# Editing a minibinder against a bacterial NAD(P)H-hydrate dehydratase

A phenylalanine projects from a β-strand of the target, a bacterial ADP-dependent (S)-NAD(P)H-hydrate dehydratase. Around this aromatic ring, loops and helices complete the site facing an 82-residue minibinder.

Target sequence: MKQVTTVLKCLINNPNTAFVIDADALNLLSKYENPFIHIPKDSILTPHPKELQRLIGDWKDDFEKIEKVRAITVKYEINILIKGAYTASILSDGNCYFNSTGNWGMATAGSGDTLSGILVSLLGQGYSSHEACLLGTYLHGLAGDLATEKIHPHSLVASDISNFISAAYCDLTK

Starting binder: MFKLIDIEIDDNSITVTIVDEDDEELSPDKLLFFKSGDRYIPAHIYMGYSSNTSYLLALAKKMRGMSAEDIIELAKEIFDNN

Predicted starting complex, target first:
């Protein structure tokens, strides 16, 4: 399995770099006995439900699914975004957020797999992985909303977005 | 059944904090809304360990495009009765 070896070597050789891992890379990792052991801390995995099932096995209901994922994110200090109608972000600290932006038109507008690209861009700009997960899912859904439901955009520039997340999300204990 | 704990209004956001009375050991859930002009867009729901995630998500979606006054009024109507 040459592709599995290449992905694994990249992860092992870059232990201090957060990765965005999706699609075929997730499926290749699921064939490894412990998919998560070599994933660098703060990395972001973006499985849809079938990919998640290959990684962690079966679950009875949504509660068990979230709890199984939370155990993994906490143990391996990684972030897992479960794609769906409402993307669930289960972060490395165990906190769980469900994204509310986005609409049925996203499927017909071909919004596709741009989420992974948004996450990579945010990490490259120096956002933390937690910020990238929350901001990326929000922006991805909002972009779809603008394309289909004509929601007026925020007058926000990229540099303001981290402050927005910090003010609204990371201050949950106030 | 959810109970309203607090509604916090910042310059650019509204946070509605509720607790599921059936799950005494779970953290409160928070519905978060970001301002867009004079209206609000639901952003994320912070979930403690609520058993009614789909209900809260559907409710947040219905509040899309509401004013701050309408979100506050509706949240109180739905959650402030115990």
């Amino acid at each position: 399995m040459k592709q599995v070896t290449t992905v694994l070597k990249c992860l092992i050789n870059n232990p201090n770099t957060a990765f965005v891992i999706d699609a075929d890379a997730l499926n290749l990792l699921s064939k490894y006995e412990n998919p998560f052991i070599h994933i660098p801390k703060d990395s972001i995995l973006t499985p849809h439900p079938k990919e998640l099932q290959r990684l962690i096995g079966d679950w009875k209901d949504d509660f068990e699914k979230i709890e199984k994922v939370r155990a993994i994110t906490v143990k391996y200090e990684i972030n897992i975004l479960i794609k769906g109608a409402y993307t669930a972000s289960i972060l490395s600290d165990g906190n769980c957020y469900f994204n509310s932006t986005g609409n049925w038109g996203m499927a017909t507008a071909g919004s596709g797999d741009t989420l992974s690209g948004i996450l990579v861009s945010l990490l490259g700009q120096g956002y933390s992985s937690h910020e990238a997960c929350l901001l990326g899912t929000y922006l991805h859904g909002l972009a779809g909303d603008l394309a289909t439901e004509k929601i007026h955009p925020h007058s926000l520039v990229a540099s303001d977005i981290s402050n927005f997340i910090s003010a609204a999300y990371c201050d949950l204990t106030k | 059944m959810f109970k309203l704990i607090d509604i916090e209004i910042d310059d650019n956001s509204i946070t509605v904090t509720i607790v599921d009375e059936d799950d005494e050991e779970l953290s409160p859930d928070k519905l978060l809304f970001f301002k867009s002009g004079d209206r609000y867009i639901p952003a994320h729901i912070y979930m403690g360990y609520s058993s009614n995630t789909s209900y809260l998500l559907a409710l947040a979606k219905k509040m899309r495009g509401m004013s701050a006054e309408d979100i506050i009024e509706l949240a109180k109507e739905i959650f402030d009765n115990n």

All structures and binding changes here come from a computational model that evaluates predicted interfaces, not from measurement.

The phenylalanine is target F98. Binder A43, I45 and M47, on the fourth strand, form backbone hydrogen bonds with target S100, F98 and C96, respectively. From the binder's helix, T53 and L57 cover target F98, while K61 hydrogen-bonds to the backbone of target S100 and G102. Binder F34 and A43 meet target Y138.

Each design edits the template, the best binder so far, and is compared with it.

## Design 1: K30F

Predicted affinity falls sharply with K30F. Binder K30, on the third strand, has no steady target contact, yet with phenylalanine the complex cannot be modelled reliably. The contacts do not explain this sensitivity.

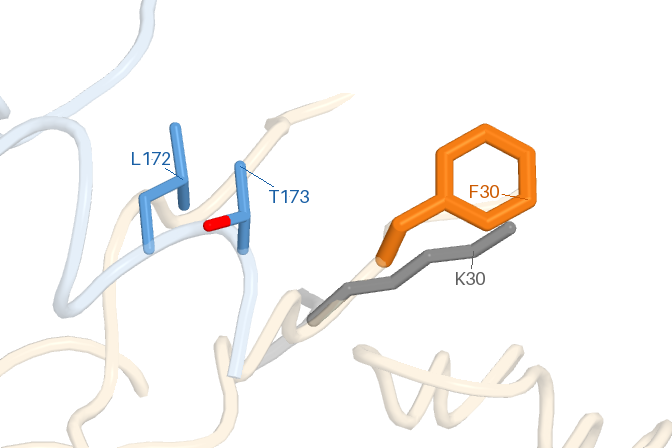
K30F near target L172 and T173, with the old side chain gray, the new one orange and target residues blue. Each close-up shows one of several predicted models, with close polar atoms joined by dashes; the description keeps to bonds found in a majority of the models.

## Design 2: N12H

N12H is predicted to be harmless. The binder's loop asparagine has no lasting contact, and histidine only grazes target K174, apparently too little to matter. The template keeps N12.

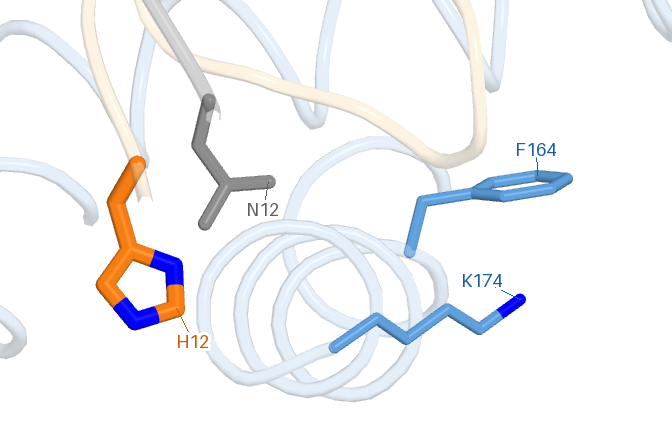
N12H with target F164 and K174.

## Design 3: K30M, P42Q and M47I

Together, K30M, P42Q and M47I rank far lower. No dependable binding pose emerges. Binder P42 had brushed target S100 and T101, and M47 had rested against target F98. Branched isoleucine may fit there less readily than flexible methionine, but any of the edits could be responsible.

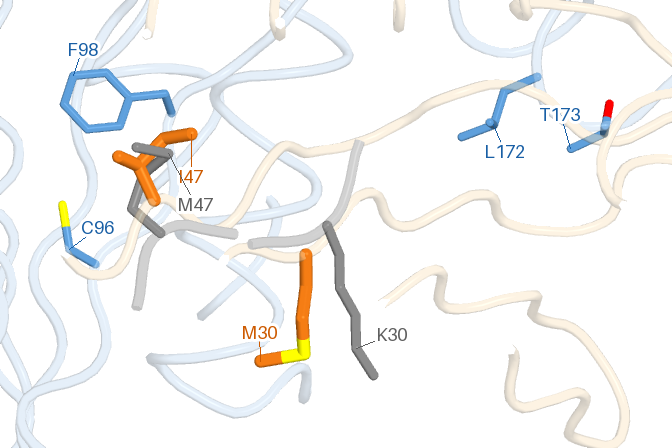
M47I and K30M with target C96, F98, L172 and T173.

## Design 4: M47F, K61E and R64N

M47F, K61E and R64N are expected to reduce affinity greatly. The binder's placement becomes uncertain. Phenylalanine puts a rigid ring beside target F98, glutamate cannot donate lysine's hydrogen bonds to the target loop, and asparagine lacks the charge behind binder R64's salt bridges with target D145 and E149. These possible costs cannot be separated.

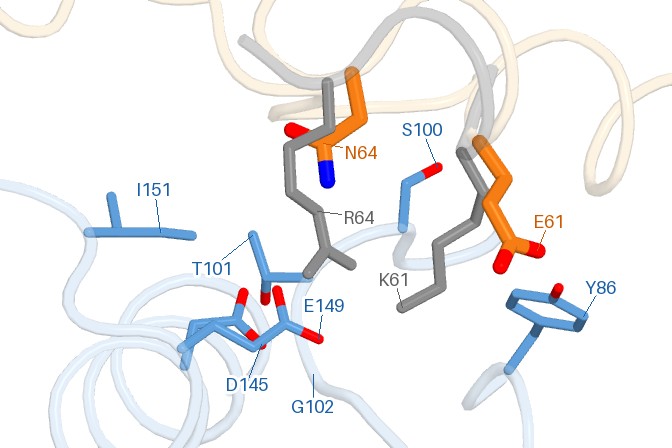
K61E and R64N, laid onto the template's pose, with target Y86, S100, T101, G102, D145, E149 and I151.

## Design 5: K30Y and L57V

The predicted effect of K30Y with L57V is strongly negative. The model finds no convincing arrangement. Valine shortens a binder side chain lying against target Y86 and F98, but K30Y resembles the damaging K30F, making it the likelier cause.

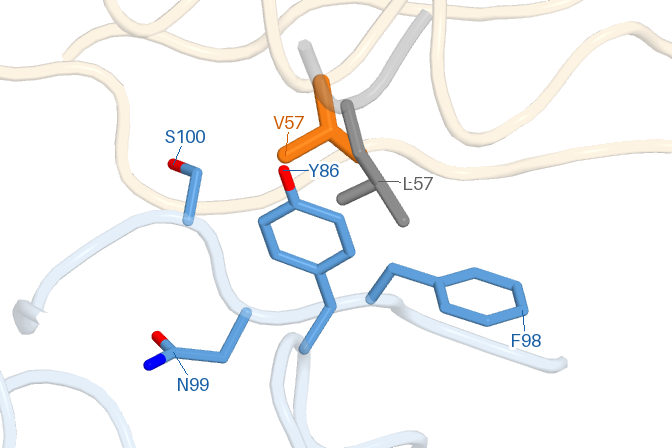
L57V with target Y86, F98, N99 and S100.

## Design 6: I41L, A43L and K61L

Combining I41L, A43L and K61L is predicted to be very harmful. The pose is no longer well defined. Binder I41 had only skimmed target T101, Y138 and L142. Leucine may be too large for binder A43's place against target Y138, and it cannot supply K61's side-chain hydrogen bonds, though neither edit is tested alone.

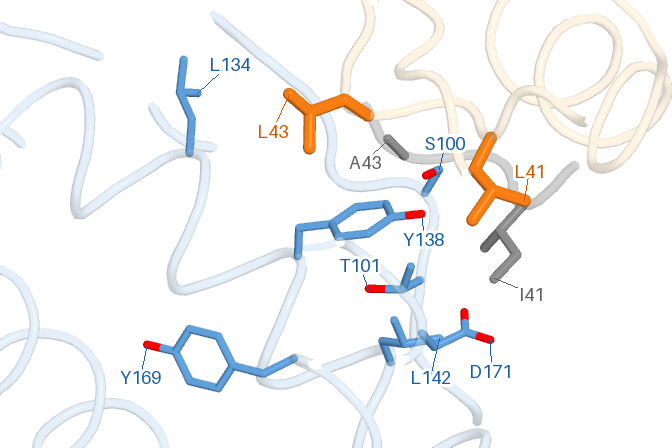
A43L and I41L with target S100, T101, L134, Y138, L142, Y169 and D171.

## Design 7: L57V and A60S

Predicted affinity rises with L57V and A60S. Binder V57 stays against target Y86 but gives up F98, while S60, like the alanine before it, lightly touches target S100. A smaller side chain and a new hydroxyl might suit the helix's position beside this partly polar loop, but the contacts show no clear gain. Both edits enter the template.

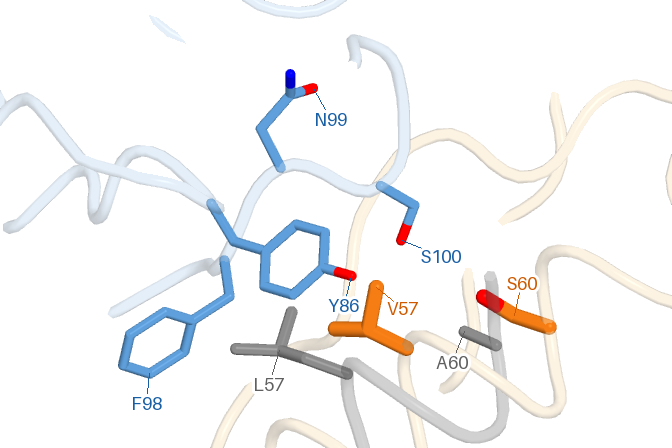
L57V and A60S with target Y86, F98, N99 and S100.

## Design 8: F34T

F34T ranks far below the template. Binder F34 lays its ring against target Y138 from the third strand, and with threonine no reliable pose is found. Losing that broad nonpolar surface may be more than this particular template can absorb.

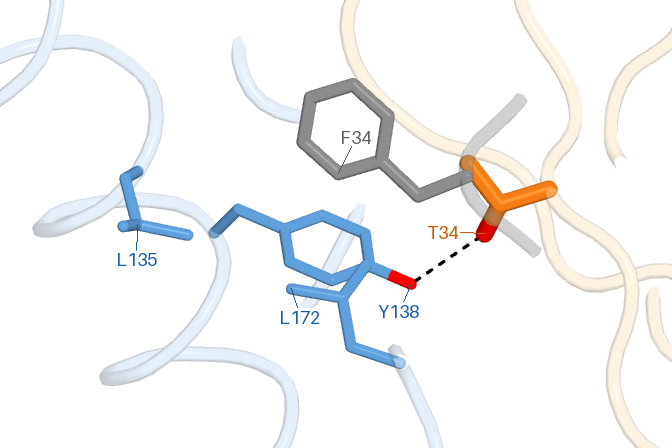
F34T with target L135, Y138 and L172.

## Design 9: L32Y and K35Y

L32Y with K35Y is expected to reduce affinity. Binder L32 had pressed against target Y97, and K35 had just reached target D171. Neither tyrosine holds a steady contact, and the binder shifts. Larger rings on this strand evidently need not mean more packing. The template stands.

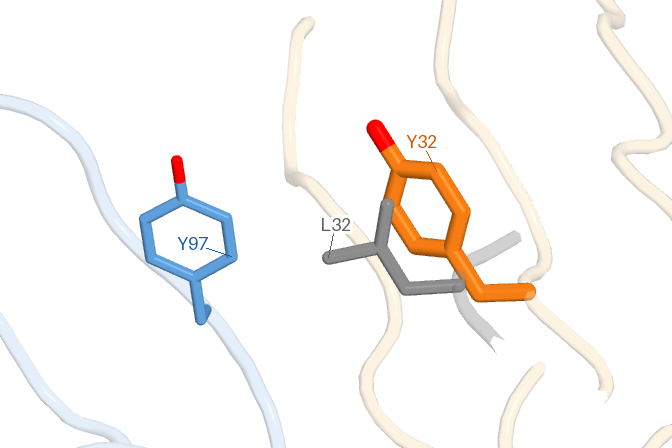
L32Y with target Y97.

## Design 10: F34L, M47Q and K61E

For F34L, M47Q and K61E, predicted affinity drops steeply. The complex cannot be placed with confidence. The edits remove the binder's ring at target Y138, introduce a polar amide beside target F98 and reverse the charge facing the target loop. Their separate shares are unknown.

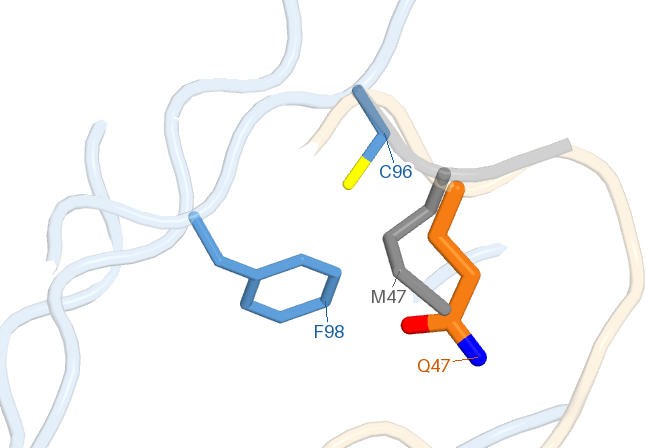
M47Q with target C96 and F98.

## Design 11: K35E

K35E is predicted to be harmful. Binder K35's faint contact with target D171 disappears. Replacing a positive charge with a negative one near that aspartate may be unfavorable even without close contact, and lysine stays.

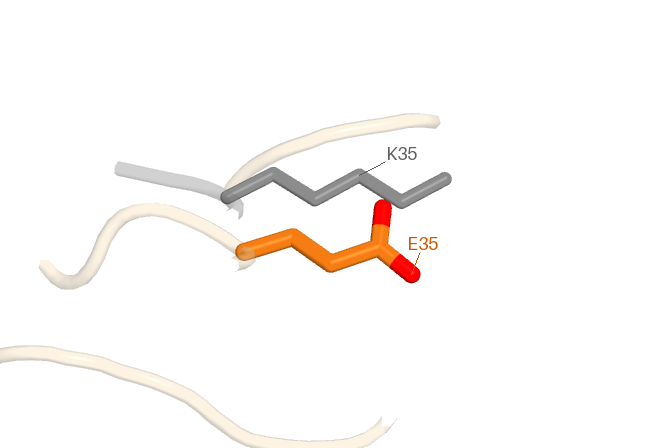
K35E, with no target residue close enough to be drawn.

## Design 12: A43S, I45N and T53S

The combination of A43S, I45N and T53S ranks much lower. Its binding geometry is unresolved. Binder positions 43 and 45 pair with the target backbone, where asparagine is a poorer strand former than isoleucine. The serines make the binder more polar against target Y138 and F98. Any of these changes could contribute.

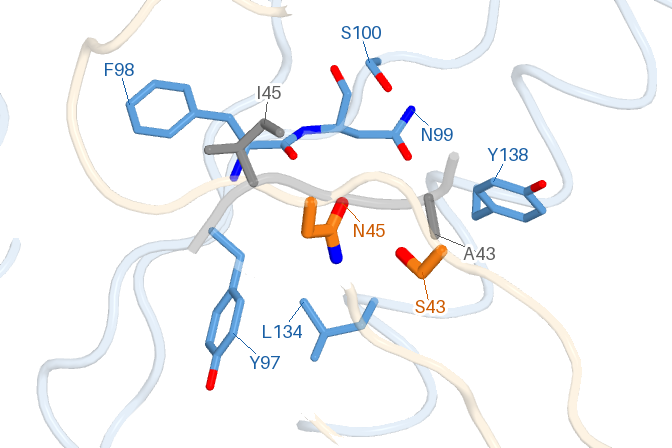
I45N and A43S with target Y97, F98, N99, S100, L134 and Y138.

## Design 13: G37Y, I45V and T53M

G37Y, I45V and T53M have a strongly negative predicted effect. No trustworthy pose results. Binder G37 has no steady target contact, but its loop may need glycine's flexibility. Valine trims the pairing strand, and methionine might crowd target F98 where T53 had fitted.

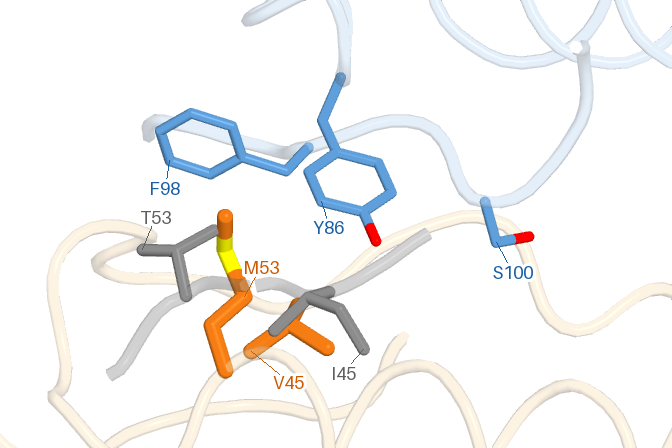
I45V and T53M with target Y86, F98 and S100.

## Design 14: I45V

Alone, I45V is expected to enhance affinity. Binder V45 keeps the backbone hydrogen bonding to target F98, so the contacts do not explain the gain. Valine favors strands, and its smaller size may ease the fit. This points to G37Y or T53M as the problem in design 13. V45 joins the template.

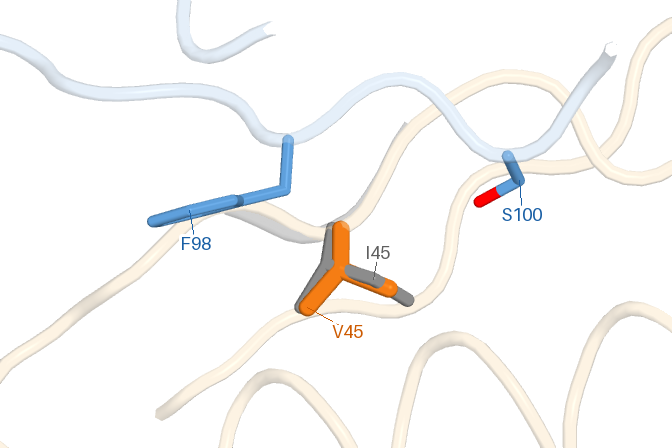
I45V with target F98 and S100, the old binder laid onto the new pose.

## Design 15: F34T

This time F34T leaves predicted affinity essentially unchanged. Binder T34 still meets target Y138, and binder P42 now packs against target S100. The template differs from that of design 8 only by I45V, which may make the ring dispensable, so an edit's cost can depend on its background. F34 is retained.

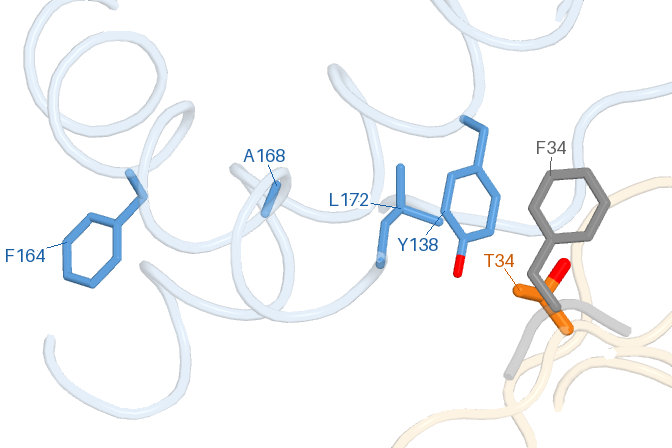
F34T with target Y138, F164, A168 and L172.

## Design 16: S36R, I41E and S50L

S36R, I41E and S50L are together predicted to be helpful. Neither binder serine had a steady target contact. Now R36, on the third strand, lies against target L142 and forms a salt bridge with target D171, while the loop residue L50 meets the hydrophobic target F63 and I66. Binder E41 keeps isoleucine's contact with target Y138 but loses L142.

Elsewhere, binder V57 gains target F98, M47 loses its packing on target C96, and R64 loses its salt bridge with target E149. The new charge pairing and hydrophobic contact plausibly outweigh these losses, although no edit is isolated. All three are carried forward.

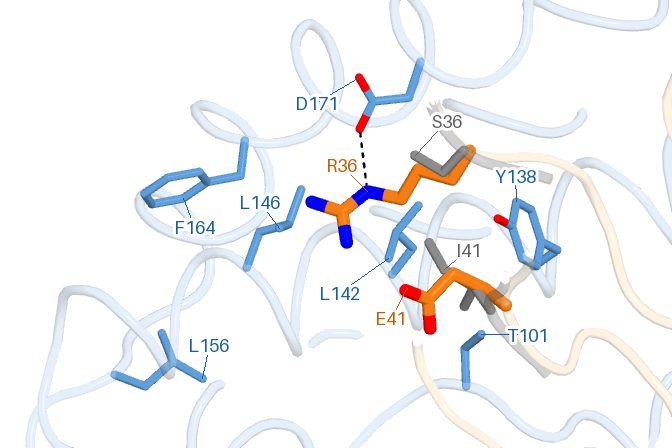
S36R and I41E with target T101, Y138, L142, L146, L156, F164 and D171.

## Design 17: M47Q

Predicted affinity falls with M47Q. Binder Q47 preserves the backbone pairing with target C96 and still lies against F98. Binder R64 regains its salt bridge with target E149, but V57 loses target F98. A polar amide probably suits that ring less well than methionine, which the template keeps.

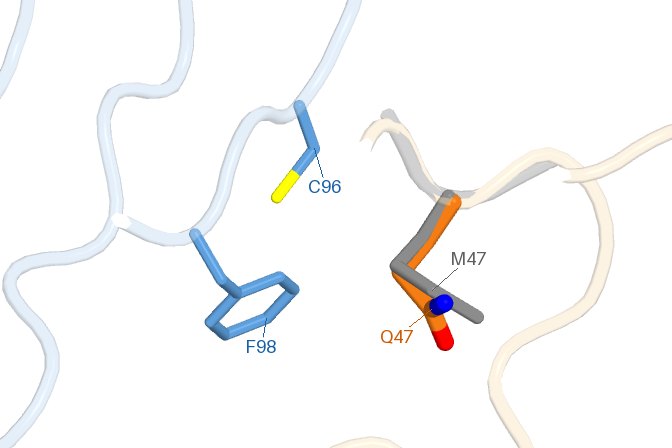
M47Q with target C96 and F98.

## Design 18: V45Y and V57F

V45Y with V57F ranks far lower. Binder Y45 adds packing on target F98, F57 extends to target N99 and S100, and M47 reaches target I66. However, binder E41 loses target Y138, S60 loses its hydrogen bond to target S100, and K61 stops packing there. The added bulk may displace neighboring interactions despite making contacts of its own.

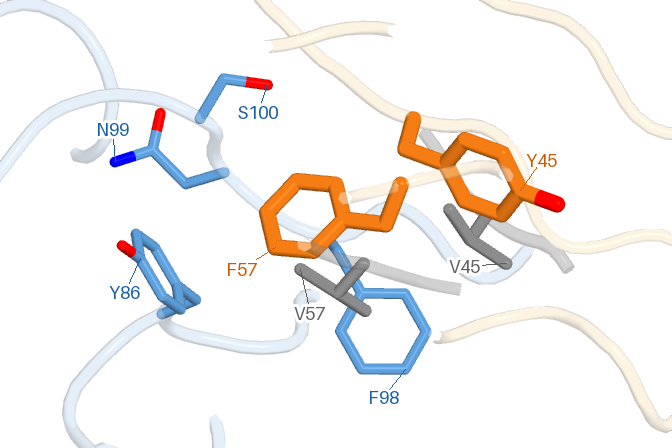
V57F and V45Y with target Y86, F98, N99 and S100.

## The final design

Design 16 is the best overall, carrying S36R, I41E, I45V, S50L, L57V and A60S. It ranks far above the starting binder, and its interface is predicted with confidence.

Final binder: MFKLIDIEIDDNSITVTIVDEDDEELSPDKLLFFKRGDRYEPAHVYMGYLSNTSYLVALSKKMRGMSAEDIIELAKEIFDNN

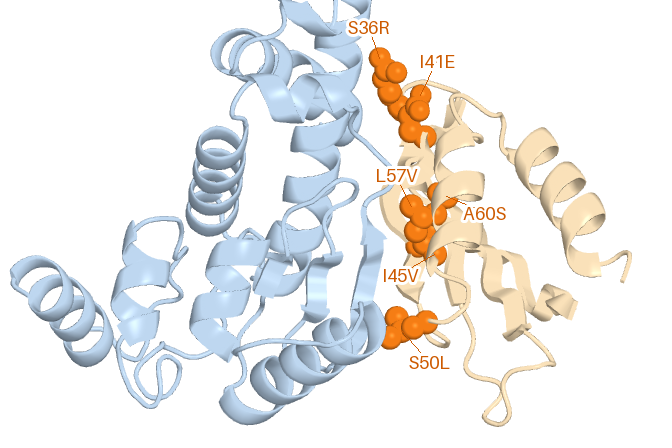
The final complex, with the target pale blue, the binder pale orange and side chains that differ from the start as orange spheres.

## What this target wants

The predictions favor a binder strand paired with target C96, F98 and S100, with small A43, compact V45 and nonpolar M47. Between them, binder H44 packs against target Y97, N99 and L134, and Y46 against target N95 and Y97. On the helix, modest side chains such as T53 and V57 cover target F98, while S60 and K61 offer hydrogen bonds to target S100.

At the margins, the favored design places positive R36 by target D171 and hydrophobic L50 by target F63 and I66, though these are only assessed together with I41E. Binder F34 covers target Y138, with threonine tolerated there once V45 is present.

The predictions argue against aromatic rings at both binder positions 45 and 57, glutamine at 47 and a negative charge at 35. They also favor keeping binder K30, whose replacement by phenylalanine is costly even though the lysine makes no steady contact with the target.